The target is a monooxygenase from Arthrobacter, possibly just one domain of it.

Target sequence: MLNLVIFDFPFEGPFGAEMATAFAPLAAEIDKQPGLIWKVWTEKPGEKAAGGVYLFADAAAADDFIELHSARLESLGVKGVAINQHEVNEPLTAITNASLSRD

Starting nanobody (the binder, numbered sequentially along its chain): QVQLQESGGGLVQAGGSLRLSCAASGGTVDTYSMGWFRQAPGKEREFVAASIFLLGVSYYADSVRGRFTISRDNAKNTVYLEMNSLKPEDTAVYYCAARRGLRGFGSKPEYYDFWGQGTQVTVSS

Predicted starting complex, target first:
Amino acid sequence: MLNLVIFDFPFEGPFGAEMATAFAPLAAEIDKQPGLIWKVWTEKPGEKAAGGVYLFADAAAADDFIELHSARLESLGVKGVAINQHEVNEPLTAITNASLSRD
Amino acid sequence: QVQLQESGGGLVQAGGSLRLSCAASGGTVDTYSMGWFRQAPGKEREFVAASIFLLGVSYYADSVRGRFTISRDNAKNTVYLEMNSLKPEDTAVYYCAARRGLRGFGSKPEYYDFWGQGTQVTVSS
């Protein structure tokens, strides 16, 4: 069962192109995460928040990532991390034309 | 709280190389956002490089990108700035800086809470 994971946390910047330049190496490493299908990188510059929406192949891959990434954020002293995990309704999602597999 | 001590500055000819060190105590460098800044006489403190080593994130000022590299050695709890193809414009006091946590990752001096005392780099033409 596909699992969608949402991370959201306080982040004062950078955003946009500067964020993309600085975090490109991390994006390349995240792309190698076991069971990851894709990640959408999200930001709220006006509310000083950042995060991501991740699609995982199954709940075990999602659970492993949440544990690893939460531990990294904790060691970096990040507070106020919000994490939501959901199963995907695949028939409805197919109607709304979202990609649910790696190419 | 973390304390930082820079070393490795000196006089070097243009085109030369130098490696600065920033020894940290009272905190592990992987759990901080680490930065290098420099200040030339009569100028404001200028961003050089920053990294969050635990995340593999590094960022460089345009003026040094491709010539300078920020790195660390966990066993020695030390951050490095490897400087190649040095120019007279690189002459400055270089400062190591640290910020606890990942509230932001940035190029502004006010983002950092802890600072070393600096090491002088002089690049002769």

Every structure and every effect on binding described here comes from computation, not from experiment.

## Trial 1

Problem: Does the CDR2 swap V57→I deserve priority when choosing binders to make?

Solution: Not particularly; predicted binding is unchanged, so the starting design remains the incumbent, the best so far. Binder V57 rests against target A22, F23 and L26, and the slightly larger isoleucine trades A22 for P25. This hydrophobic patch seems to accept either side chain.

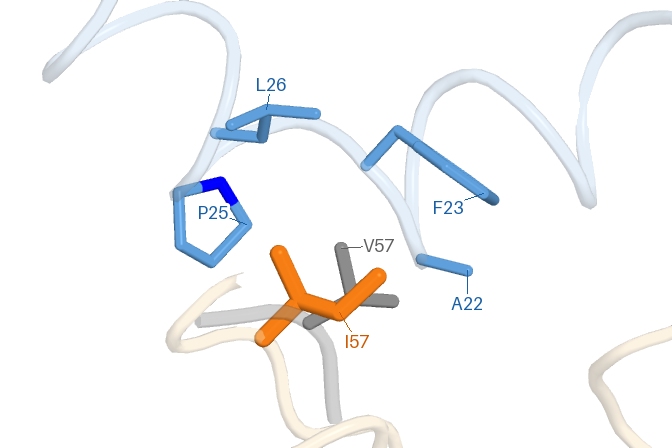
V57→I beside target A22, F23, P25 and L26, with the old side chain gray, the new one orange and target residues blue. Only one of the repeated predictions is pictured each time, with dashes for its possible hydrogen bonds; the description keeps to bonds found in a majority of the models.

## Trial 2

Problem: Is predicted binding stronger or weaker with F105→P in CDR3?

Solution: Much weaker, and the swap is dropped. Binder F105 lies against target P14 and A22, whereas the variant has no reliably modelled complex. Proline removes the aromatic ring and restricts the backbone, and either could be responsible.

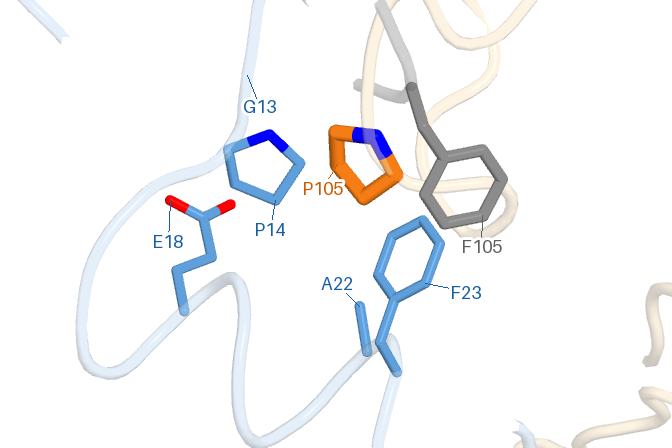
F105→P near target G13, P14, E18, A22 and F23.

## Trial 3

Problem: Which is predicted to bind more tightly, the incumbent or a variant with L54→R in CDR2 and F105→Y in CDR3?

Solution: The incumbent, by far. Binder L54 touches target R72 and L76, and F105 touches target P14 and A22; the variant cannot be placed with confidence. Arginine might repel R72, and tyrosine brings a hydroxyl to a nonpolar site, but this trial cannot separate the two.

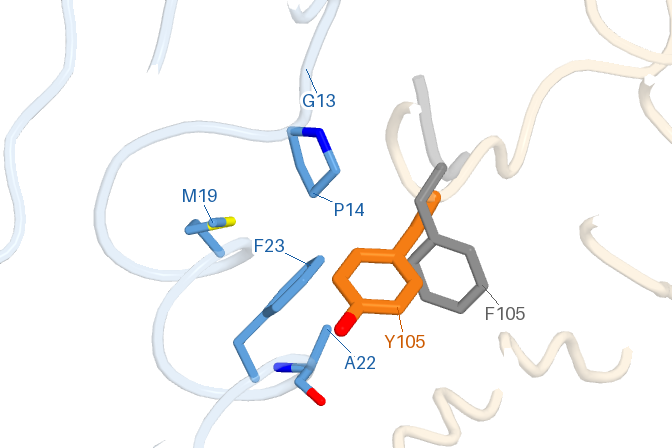
F105→Y near target G13, P14, M19, A22 and F23, with the variant laid onto the earlier design's pose.

## Trial 4

Problem: Should S58→N in CDR2, together with G101→N in CDR3, be prioritized?

Solution: No; predicted binding falls sharply. Binder S58 only grazes target A22, while G101 makes a backbone-to-backbone hydrogen bond with target L76. The variant's placement is uncertain. Such a close backbone approach may need glycine, though neither swap is tested alone.

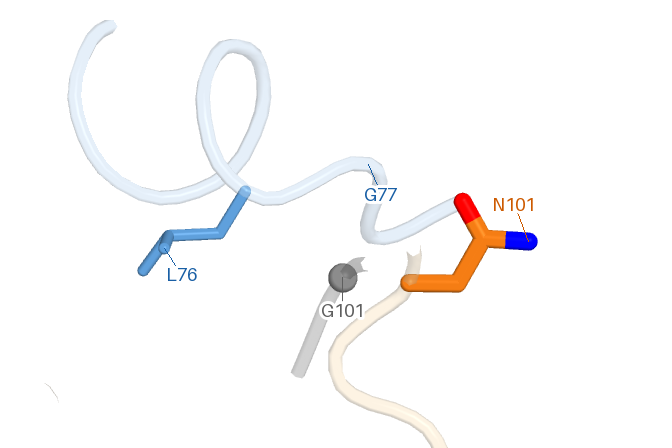
G101→N near target L76 and G77.

## Trial 5

Problem: Stronger or weaker: which describes predicted binding after the CDR2 swap Y59→M?

Solution: Neither; it is about equal, and the incumbent stays. Binder Y59 hydrogen-bonds to target E18 and leans on E18 and A22. Methionine keeps only the packing on E18, and binder L102 loses its backbone bond to target L76. The tyrosine's hydrogen bond therefore looks dispensable here.

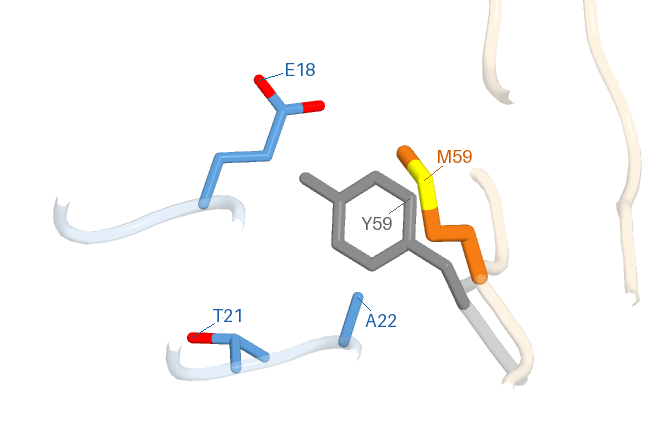
Y59→M beside target E18, T21 and A22.

## Trial 6

Problem: Compare the CDR1 variant Y32→F with the incumbent: which is expected to bind more tightly?

Solution: Neither; they look equivalent, so Y32 stays. Binder Y32 just brushes target L76, and phenylalanine makes no lasting contact. A few contacts shift elsewhere, but the hydroxyl appears to matter little at this fringe position.

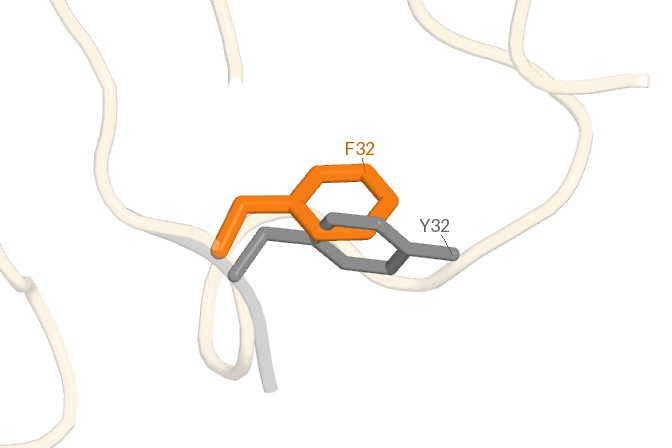
Y32→F, with no target residue near enough to be drawn.

## Trial 7

Problem: Is the CDR3 swap R100→F worth prioritizing?

Solution: Yes; predicted binding rises, and this variant becomes the incumbent. Binder R100 hardly reaches target L76, whereas phenylalanine settles against L76 and G77. An aromatic ring probably covers this nonpolar surface better than a flexible, charged chain. The gain comes although binder G101 loses its backbone bond to L76, and S107 replaces Y59 in bonding to target E18.

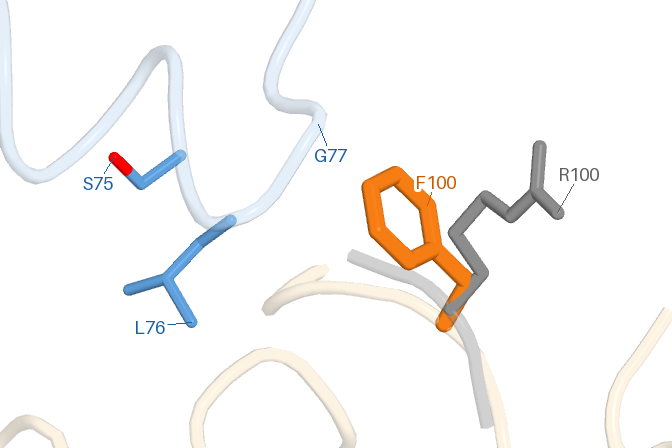
R100→F beside target S75, L76 and G77.

## Trial 8

Problem: Is predicted binding stronger or weaker with S33→N in CDR1 plus R103→P in CDR3?

Solution: Much stronger, and both swaps enter the incumbent. Binder position 33 has no stable target contact before or after. R103 touches only target E12; proline keeps the backbone hydrogen bond to E12 and nestles against target F9, P10, F11 and V78. Elsewhere, binder G101 regains its bond to target L76, while R99 loses its salt bridge to E12. Proline's fit in this hydrophobic cluster is the likelier explanation, but a contribution from N33 cannot be excluded.

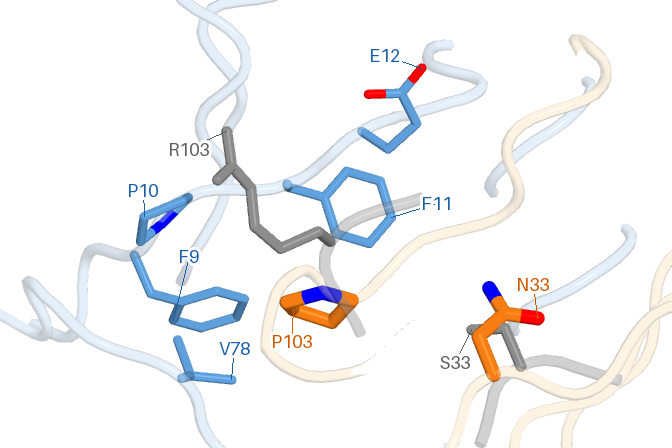
R103→P, made together with S33→N, and target F9, P10, F11, E12 and V78.

## Trial 9

Problem: Which is predicted to bind more tightly, the incumbent or a variant with only F105→Y in CDR3?

Solution: The incumbent, by a wide margin. Binder F105 now contacts target P14, A22 and F23 and forms a backbone hydrogen bond with target G13. Tyrosine retains G13 and P14 but loses A22 and F23. The site appears too snug or too nonpolar for a hydroxyl, which may also bear on trial 3.

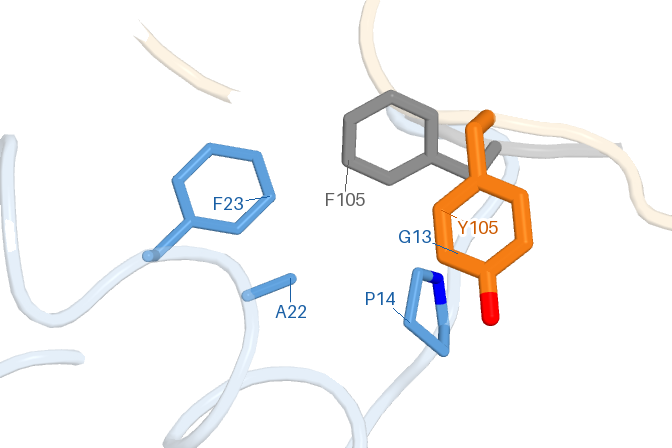
F105→Y beside target G13, P14, A22 and F23.

## Trial 10

Problem: Should the CDR3 pair F100→R and P103→R take priority?

Solution: No; predicted binding drops steeply, and the incumbent stands. Binder R100 exchanges packing on target L76 and G77 for a hydrogen bond to the backbone of target S75. R103 holds on to target E12 but gives up F9, P10, F11 and V78. Polar contacts seem a poor substitute for hydrophobic packing here. N33 is still present, so it cannot sustain the earlier gains alone.

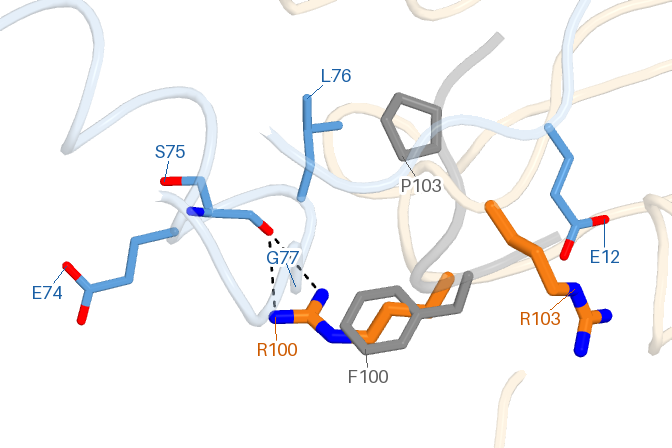
P103→R and F100→R near target E12, E74, S75, L76 and G77, with the old binder laid onto the new pose.

## Trial 11

Problem: Stronger or weaker: what is predicted for binding with T31→Y in CDR1?

Solution: Far weaker, so T31 is kept. Both threonine and tyrosine touch target S75, and binder V57 even gains target L26. The contacts do not explain the loss, though the ring's bulk is a possible cause.

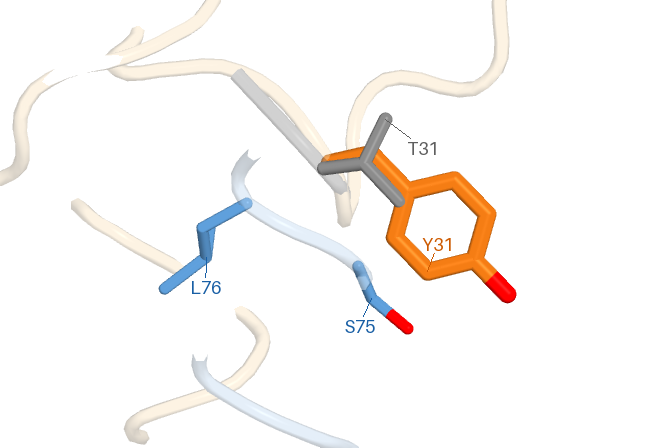
T31→Y beside target S75 and L76.

## Trial 12

Problem: Compare the CDR3 variant L102→D with the incumbent: which is expected to bind more tightly?

Solution: The L102→D variant, which takes over as incumbent. Binder L102 lies along target P10, F11 and E12. Aspartate loses P10 but adds a hydrogen bond to the backbone of E12, which may outweigh the repulsion from E12's nearby negative charge. Next door, binder P103 gains target L73 while losing F11 and its own backbone bond to E12, and F105 loses target A22.

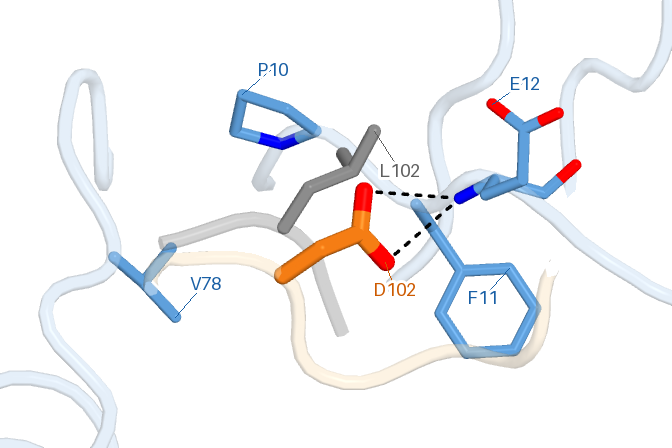
L102→D beside target P10, F11, E12 and V78.

## Trial 13

Problem: Does the CDR2 swap L54→H merit priority?

Solution: No; predicted binding falls, and L54 stays. Histidine preserves the contacts with target R72 and L76 and adds a hydrogen bond to target S75. The contacts alone do not account for the decline; perhaps leucine's nonpolar surface suits L76 and the hydrocarbon stem of R72 better.

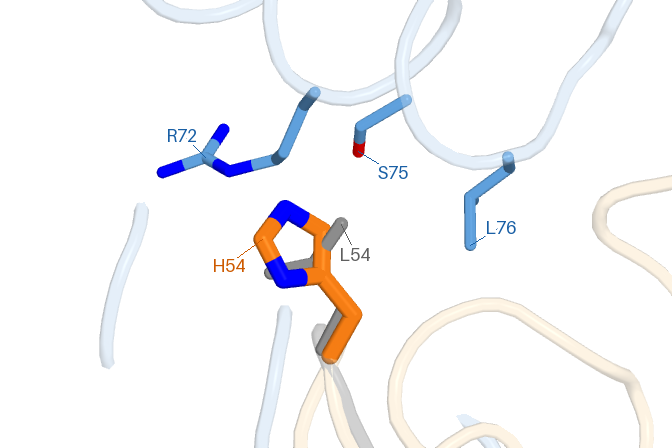
L54→H beside target R72, S75 and L76.

## Trial 14

Problem: Does V57→Y in CDR2 make predicted binding stronger or weaker?

Solution: Much weaker, and the swap is discarded. Tyrosine touches target F23 as valine does, but binder Y59 loses target P14, and D102 no longer sits close to the charge of target E12. Since isoleucine was tolerated earlier, a large ring may exceed the available room and shift the binder.

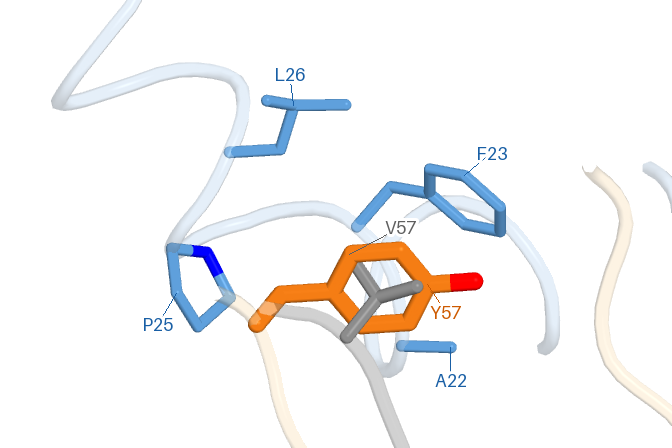
V57→Y beside target A22, F23, P25 and L26.

## Trial 15

Problem: Which is predicted to bind more tightly, the incumbent or the CDR3 variant with G101→S and G104→A?

Solution: The incumbent, by a long way. Binder G101 bonds to the backbone of target L76, and G104 skims target F11, E12, G13 and F23. The variant yields no trustworthy pose. Even small side chains might crowd the target or reshape the loop, but the loss cannot be assigned to either swap.

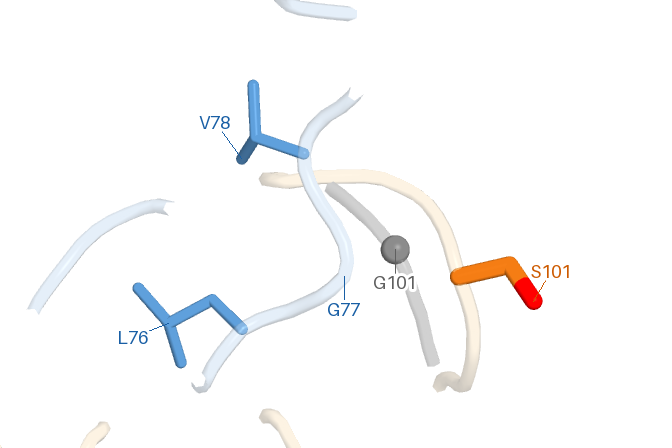
G101→S near target L76, G77 and V78.

## Trial 16

Problem: Should the CDR2 swap S58→K be prioritized?

Solution: No; predicted binding falls, so S58 remains. Serine and lysine alike make only glancing contact with target A22. Neighboring binder Y59 loses target P14 and gains E18 and T21, while V57 gains A22. The effect may be indirect, as no contact of the lysine explains it.

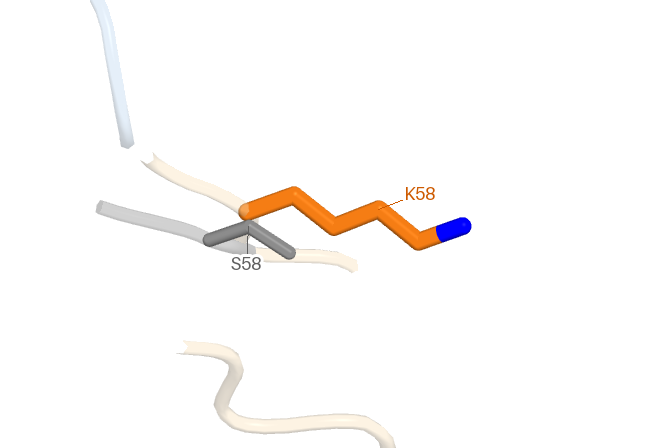
S58→K, with no target residue close enough to be shown.

## Trial 17

Problem: Is predicted binding stronger or weaker with D102→K in CDR3?

Solution: Weaker, and the incumbent holds. Lysine forms a salt bridge with target E12, but loses aspartate's packing on target F11 and its hydrogen bond to the E12 backbone. Binder P103 also shifts, regaining target P10, F11 and its E12 bond while losing L73. Of the three residues tried at 102, only aspartate makes that hydrogen bond, suggesting it matters more than matching charges.

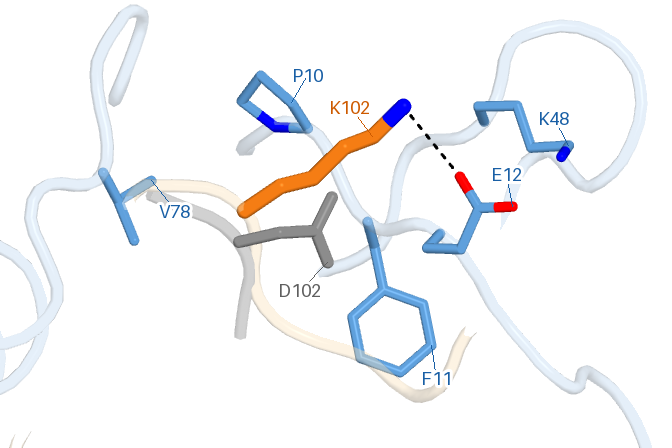
D102→K near target P10, F11, E12, K48 and V78.

## What this target wants

The best design overall carries S33→N, R100→F, L102→D and R103→P. It is predicted to bind far better than the starting nanobody, with a confidently modelled interface.

Final sequence: QVQLQESGGGLVQAGGSLRLSCAASGGTVDTYNMGWFRQAPGKEREFVAASIFLLGVSYYADSVRGRFTISRDNAKNTVYLEMNSLKPEDTAVYYCAARFGDPGFGSKPEYYDFWGQGTQVTVSS

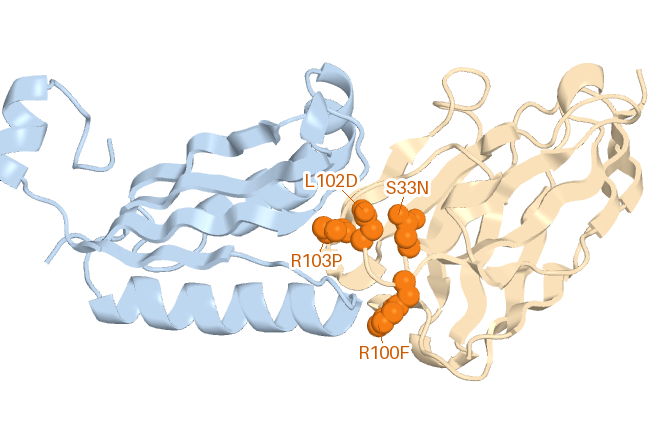
The final complex, with the target pale blue, the binder pale orange and the side chains that differ from the start as orange spheres.

The predictions favor a largely hydrophobic interface led by the binder's CDR3. They prefer phenylalanine at 100 against target L76 and G77, and phenylalanine at 105 against target P14 and F23. Proline at 103 fits among target F9, L73 and V78, although it was never tested alone. At 102 they favor aspartate, which bonds to the backbone of target E12. Glycines at 101 and 104 are safest kept, on evidence from paired swaps only.

In CDR2, the predictions favor modest aliphatic side chains: leucine at 54 against target R72 and L76, and valine or isoleucine at 57 against target F23. Binder I52 and L55 also cover target L76 but were not varied. Positions 32 and 59 tolerate the one swap tried at each.

The predictions disfavor tyrosine at binder 31, 57 or 105, proline at 105, histidine at 54, lysine at 58 or 102, and a return to arginines at 100 and 103. On this surface, an added hydrogen bond or salt bridge does not by itself signal better predicted binding.